# Mutating a minibinder against a peptidase inhibitor family I36 protein

The starting design was a 74-residue minibinder that laid its five-stranded sheet against a peptidase inhibitor family I36 protein from Pseudonocardiaceae.

Target sequence: MTTRGLLTALALTAGALASSGMASSGMAVAQQPDPTCDRGEFCAWAGTNYTGKVHRLDLETANPSECIPLPDKFVARSFVNRLTRDASVFQGATCSTEAEFTTYPGKGTYVPDAPFVVRAIQVWEP

Starting design: MEIFRVTLNYIEGGKLKSEEFEADSKEEAVKAAKELLKENDDPEYEVIEKTDDFMIARIESENETYILEVKKIR

All structures and binding outcomes here were computed, and none was measured. In what follows, residues numbered 86 or higher are the target's and lower numbers are the binder's.

In the middle of the interface, binder Asn9 and Glu69 hydrogen-bonded to Thr102 and Thr103 on a target strand. On one side, Ile11 met Thr109 and Leu16 met Tyr104 and Val111. Elsewhere, Ile48, Glu49 and Ile56 gathered around Trp124, Phe54 and Lys71 lay against Phe101, and Arg58 formed a salt bridge with Asp86. Each design was compared with its parent, the best design up to that point.

## 1. I11L

Ile11, on the binder's first strand, rested against target Thr109. Given I11L, the design was expected to bind as well as the parent, which was retained. Leucine kept the contact, suggesting that branching mattered little at this size.

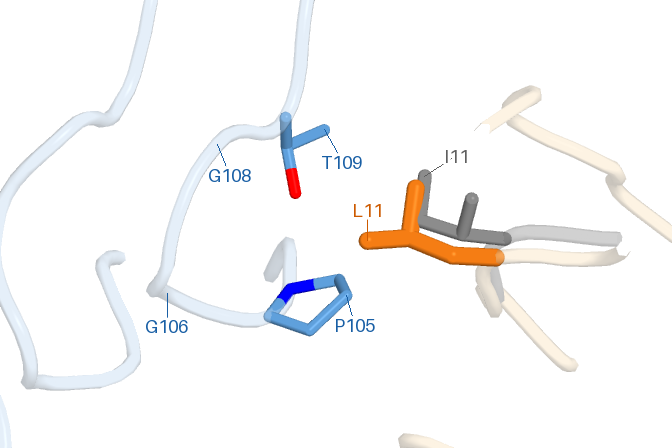
I11L near Gly108 and Thr109, with the old side chain gray, the new one orange and target residues blue. Each close-up shows one of several predicted models, with close polar atoms joined by dashes; the text goes by what most predictions agree on, which may be fewer bonds.

## 2. I56V

Ile56, on strand 4, spanned target Thr103 and Trp124. I56V was predicted to bind far more weakly than the parent. Valine still reached Thr103 but no longer Trp124, so removing one carbon probably left a gap beside the indole ring.

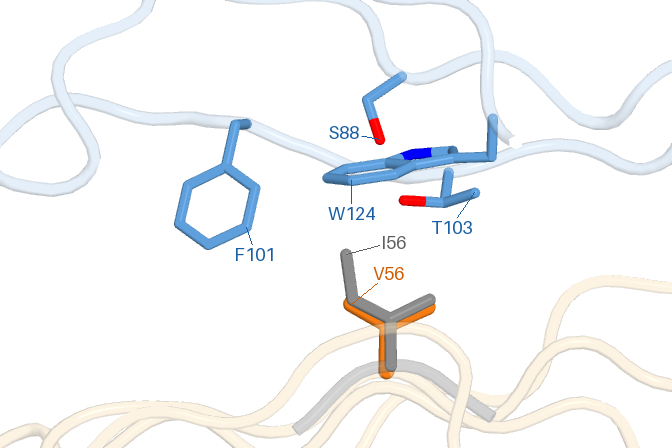
I56V with target Phe101, Thr103 and Trp124.

## 3. L16F

Leu16, on strand 2, sat against target Tyr104 and Val111. With L16F, modelled binding was much worse. Phenylalanine kept Tyr104 but lost Val111, and binder Asn9 also came away from Tyr104. The rigid ring likely fitted poorly where leucine had nestled.

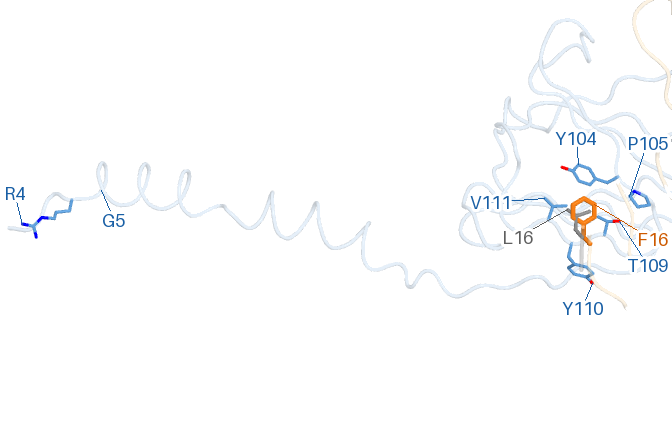
L16F with target Tyr104, Thr109 and Val111.

## 4. E49D

Glu49, on strand 3, leaned on target Trp124. E49D was classed as neutral for predicted affinity and was not kept. The shorter acid still touched Trp124, and binder Ile67 picked up Tyr104. Full glutamate length seemed unnecessary here.

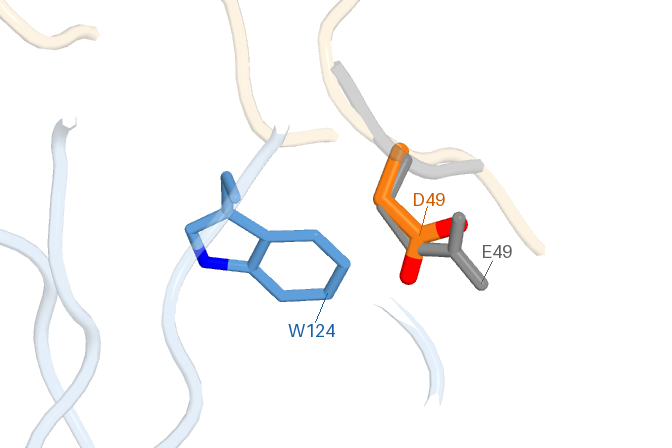
E49D beside target Trp124.

## 5. R5N+K15Q+E20W+I67L

Arg5 only grazed target Glu100, while Lys15 and Glu20 had no lasting contact. Ile67, on strand 5, lay against Asp86, Thr103 and Pro105. The design was expected to fall short of the parent. The binder shifted, Leu67 added Tyr104 to isoleucine's partners, and the other new side chains had no steady hold on the target. The loss could not be assigned to one mutation.

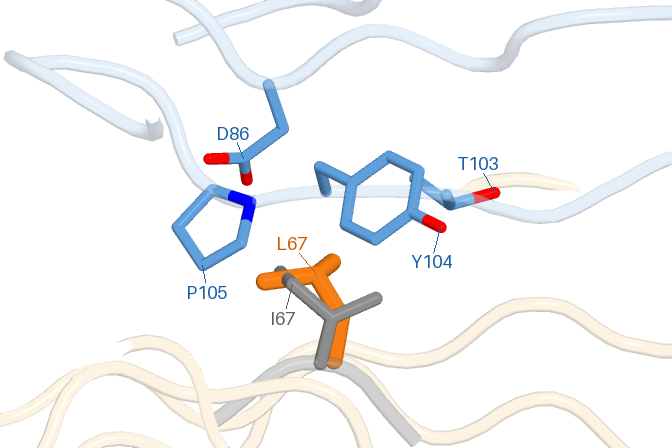
I67L with target Asp86, Thr103, Tyr104 and Pro105.

## 6. I11A

This mutation trimmed Ile11, the neighbour of target Thr109, to a methyl side chain. I11A was predicted to bind more strongly and became the parent. Alanine still touched Thr109, and binder Leu16 now reached it too. Gly14 and Leu16 also gained backbone-to-backbone hydrogen bonds with Tyr110. The smaller residue probably let the two backbones approach and pair, which neither isoleucine nor leucine had allowed.

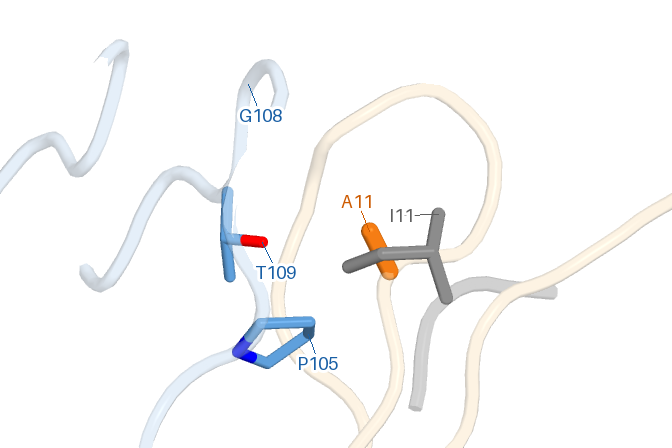
I11A with target Pro105, Gly108 and Thr109.

## 7. A11V+E49D+I67S+K71Q

Ala11 touched target Thr109, Glu49 touched Trp124, and Ile67 covered Asp86, Thr103 and Pro105. Lys71 lay along Phe101 and hydrogen-bonded to its backbone. Modelled binding came out far worse than the parent's. The binder sat differently: Val11 and Ser67 met Tyr110, Asp49 bonded to Thr102, and Gln71 had no stable partner. Since E49D alone had been tolerated, the other mutations were the likelier causes.

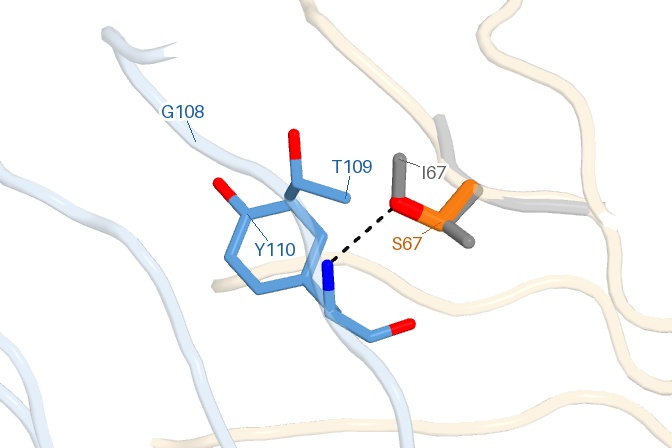
I67S near target Thr109 and Tyr110, with the old binder overlaid on the new pose.

## 8. E69D

Glu69, on strand 5, hydrogen-bonded to target Thr102 and Thr103, including the Thr103 backbone. E69D was classed as affinity-neutral in the prediction, so the parent stood. Aspartate preserved those bonds, suggesting that either carboxylate could reach the threonines. Binder Lys71 moved its hydrogen bonding from the backbone of Phe101 to that of Thr97 and Ala99.

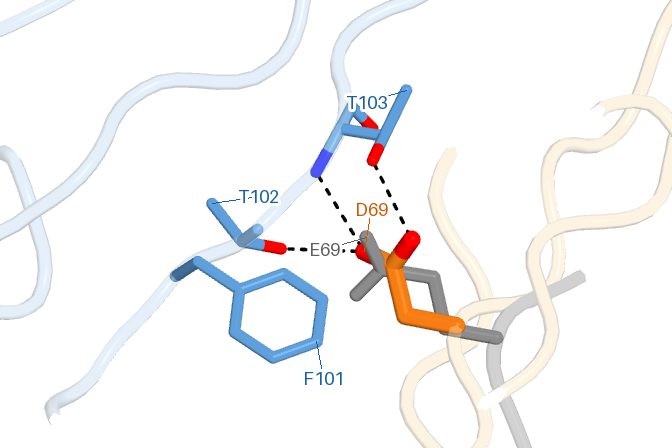
E69D with target Phe101, Thr102 and Thr103.

## 9. K15Q+E49L+R58I+K71R

In the parent, Lys15 touched target Pro112, Glu49 touched Trp124, and Lys71 held Phe101. Arg58 paired with Asp86 and bonded to the Glu125 backbone. The design was expected to bind less well. Gln15, Leu49 and Arg71 kept their predecessors' contacts, but Ile58 only brushed Asp86, and binder Ile56 lost Thr103. Losing arginine's polar bonds was a plausible cause, though R58I was not tested alone.

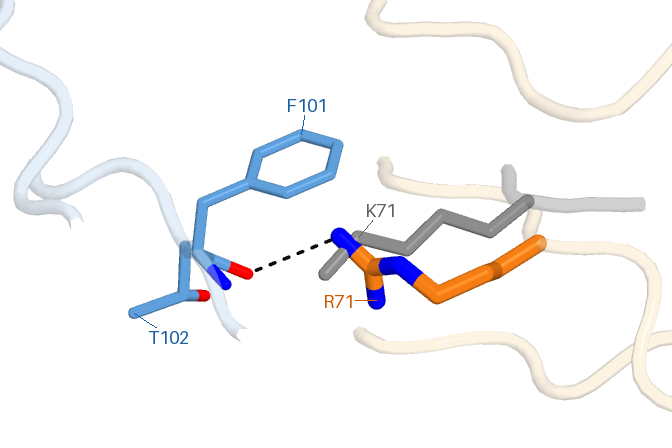
K71R with target Phe101 and Thr102.

## 10. T65S

Thr65, on strand 5, made only glancing contact with target Pro105. Predicted binding for T65S was on par with the parent, which stayed. Serine was just as peripheral, so the missing methyl apparently had contributed little.

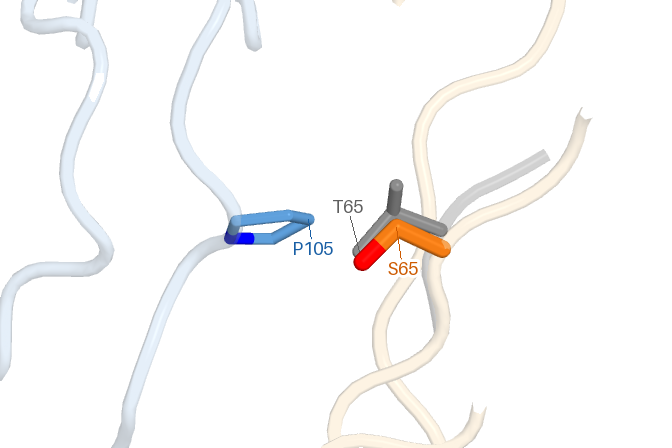
T65S beside target Pro105.

## 11. E46K

Glu46, on strand 3, had no persistent target contact. With E46K, computed binding was about the same, and the mutation was dropped. Lysine hydrogen-bonded to the backbone of target Pro126, while binder Arg58 lost its bond to Glu125. The gain and loss may have cancelled.

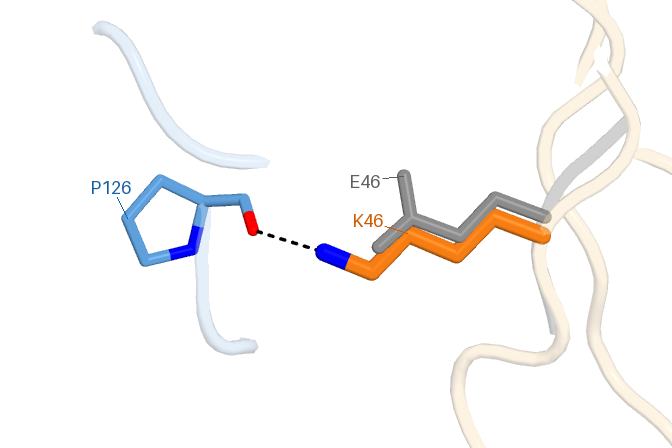
E46K beside target Pro126.

## 12. I48L

Ile48, on strand 3, rested on target Trp124. I48L fell in the neutral class for predicted affinity and did not replace the parent. Leucine kept Trp124 and also touched Asp86. Either aliphatic shape seemed adequate against the ring.

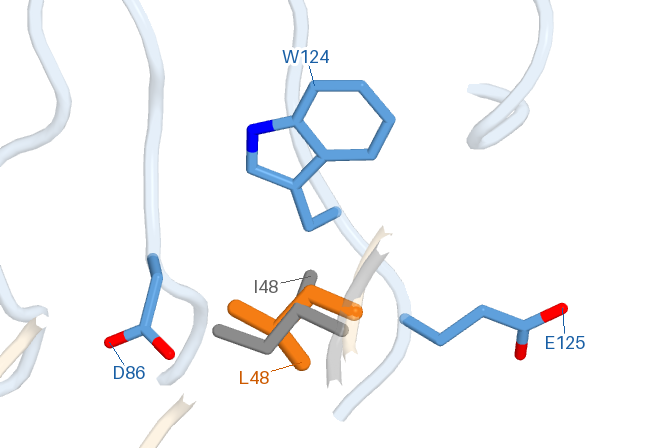
I48L with target Asp86, Trp124 and Glu125.

## 13. K15L

Lys15, on strand 2, lay against target Pro112. Given K15L, binding was expected to fall far below the parent's. The binder could not be placed reliably, and the Pro112 contact alone did not explain so large a loss. Lying between Gly14 and Leu16, leucine might have disturbed their backbone pairing.

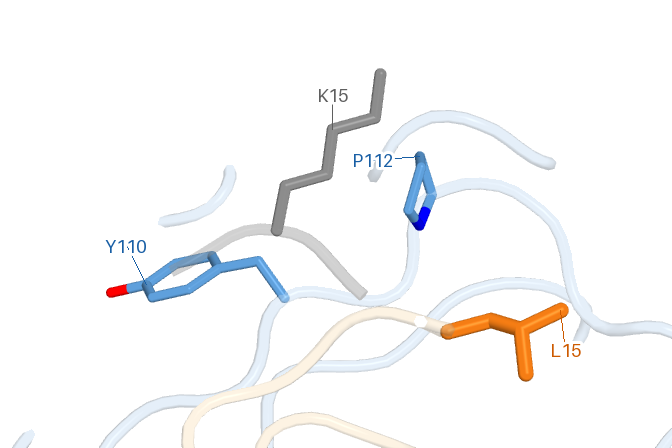
K15L overlaid on the parent's pose, near target Tyr110 and Pro112.

## 14. E69S

Glu69 supplied hydrogen bonds to target Thr102 and Thr103. E69S was predicted to bind much more weakly, and no dependable binding pose emerged. Because aspartate had served here, serine probably lacked the reach or the paired accepting oxygens needed to engage both threonines.

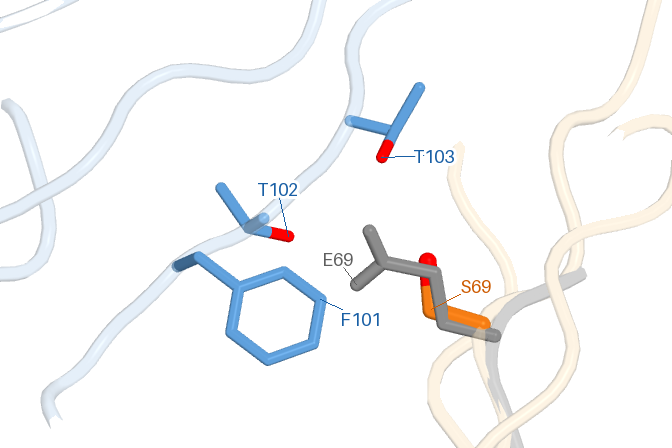
E69S overlaid on the parent's pose, with target Phe101, Thr102 and Thr103.

## 15. N9D+L16M+R58Y+E69K

Asn9 and Glu69 bonded to target Thr102 and Thr103, and Arg58 to Asp86 and Glu125. Leu16 touched Tyr104, Thr109 and Val111 and paired with the Tyr110 backbone. Modelled binding was far worse, with no trustworthy placement of the binder. Swapping the carboxylate at 69 for an amine was one suspect, but too many contacts were altered at once to separate the causes.

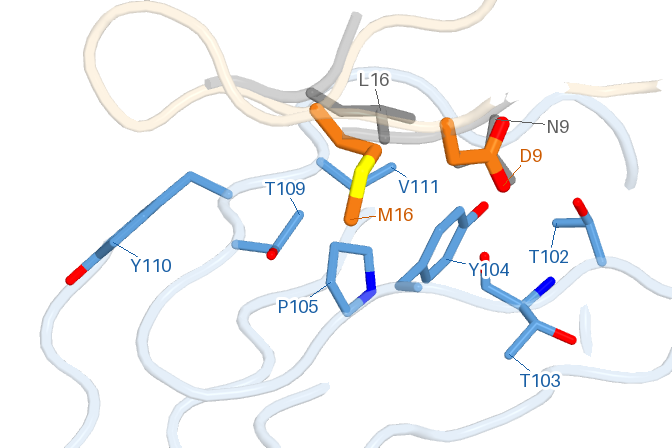
L16M and N9D overlaid on the parent's pose, near target Thr102, Thr103, Tyr104 and Val111.

## 16. N9H+A11I+K15E+E49D

Asn9 bonded to target Thr102 and the Thr103 backbone, while Ala11, Lys15 and Glu49 touched Thr109, Pro112 and Trp124, respectively. The combination was classed as reducing predicted affinity. His9 kept Thr102 and met Tyr104 but lost Thr103, and Glu15 left Pro112. Ile11 and Asp49 kept their partners. The backbone pairing with Tyr110 vanished, as did Leu16's contact with Val111. This fitted the idea that bulk at 11 held the backbones apart, although the other mutations could have contributed.

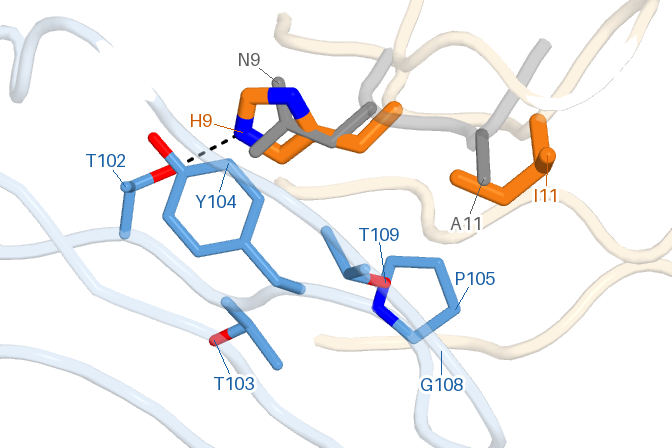
N9H and A11I with target Thr102, Thr103, Tyr104 and Thr109.

## 17. I48F+F54L+I56T+K71R

Ile48 and Ile56 flanked target Trp124, with Ile56 also on Thr103. Phe54 covered Thr97 and Phe101, and Lys71 held Phe101. The design was expected to trail the parent by a wide margin, and its position on the target was unresolved. Threonine at 56 is short like valine, and polar as well, making it a likely but unproven contributor.

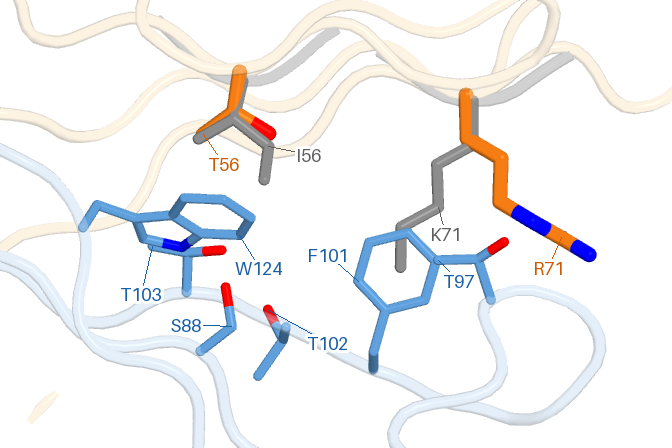
K71R and I56T overlaid on the parent's pose, near target Phe101, Thr103 and Trp124.

## 18. P43S+I48L+F54V+E69D

Pro43 sat in a binder loop without steady target contact. Ile48 touched Trp124, Phe54 touched Thr97 and Phe101, and Glu69 bonded to Thr102 and Thr103. The design was predicted to bind more strongly and became the parent, carrying all four mutations forward.

Ser43 stayed uninvolved, and the other new residues kept the old partners. Asp69 and Ile56 now also reached Phe101, while Lys71 traded its Phe101 backbone bond for bonds to the Thr97 and Glu98 backbone. The smaller Val54 may have let its neighbours close around Phe101. However, I48L and E69D had each been neutral alone and neither F54V nor P43S was isolated, so the credit belonged to the set.

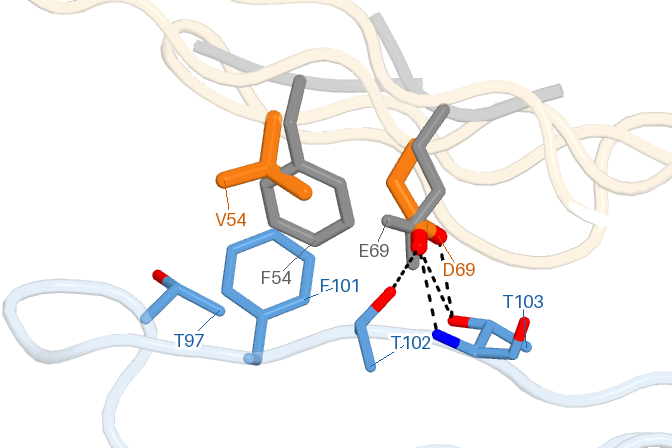
E69D and F54V with target Thr97, Phe101, Thr102 and Thr103.

## 19. E49K

Glu49 still leaned on target Trp124. With E49K, computed binding was about the same, and the parent stayed. Lysine kept the contact despite the reversed charge, suggesting that the side chain's carbon stem mattered more than its tip.

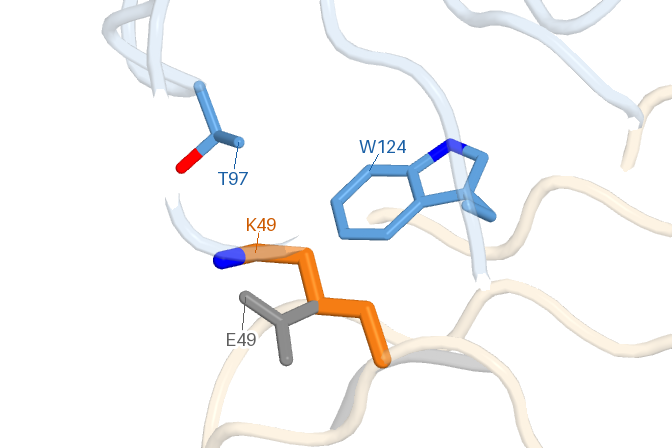
E49K with target Thr97 and Trp124.

## What this target wants from a binder

The best design was design 18, which carried I11A+P43S+I48L+F54V+E69D. It had a confidently modelled interface and was predicted to bind far better than the starting design.

Final design: MEIFRVTLNYAEGGKLKSEEFEADSKEEAVKAAKELLKENDDSEYEVLEKTDDVMIARIESENETYILDVKKIR

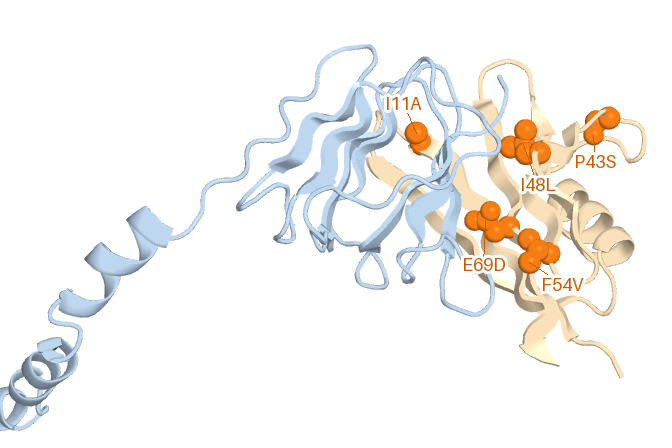
The final complex, with the target pale blue, the binder pale orange and side chains that differ from the start as orange spheres.

The predictions favored a polar centre, with Asp or Glu at binder position 69 joining Asn9 on target Thr102 and Thr103. On one flank they favored a small Ala11 against Thr109, with Gly14 and Leu16 pairing with the Tyr110 backbone, Leu16 fitting against Tyr104 and Val111, and Lys15 on Pro112.

On the other flank, Trp124 and Phe101 were best served by aliphatic side chains: Ile at 56, Ile or Leu at 48 and, in the final combination, Val at 54. Ile67 covered Asp86, Thr103 and Pro105. Basic residues lined the rim, with Arg58 on Asp86, Arg5 on Glu100 and Lys71 on the backbone of the Thr97 to Ala99 loop, though none was tested alone. Positions 46, 49 and 65 tolerated the single mutations tried.

The predictions argued against bulk at 11, an aromatic ring at 16, leucine at 15, a shorter side chain at 56 and loss of the carboxylate at 69.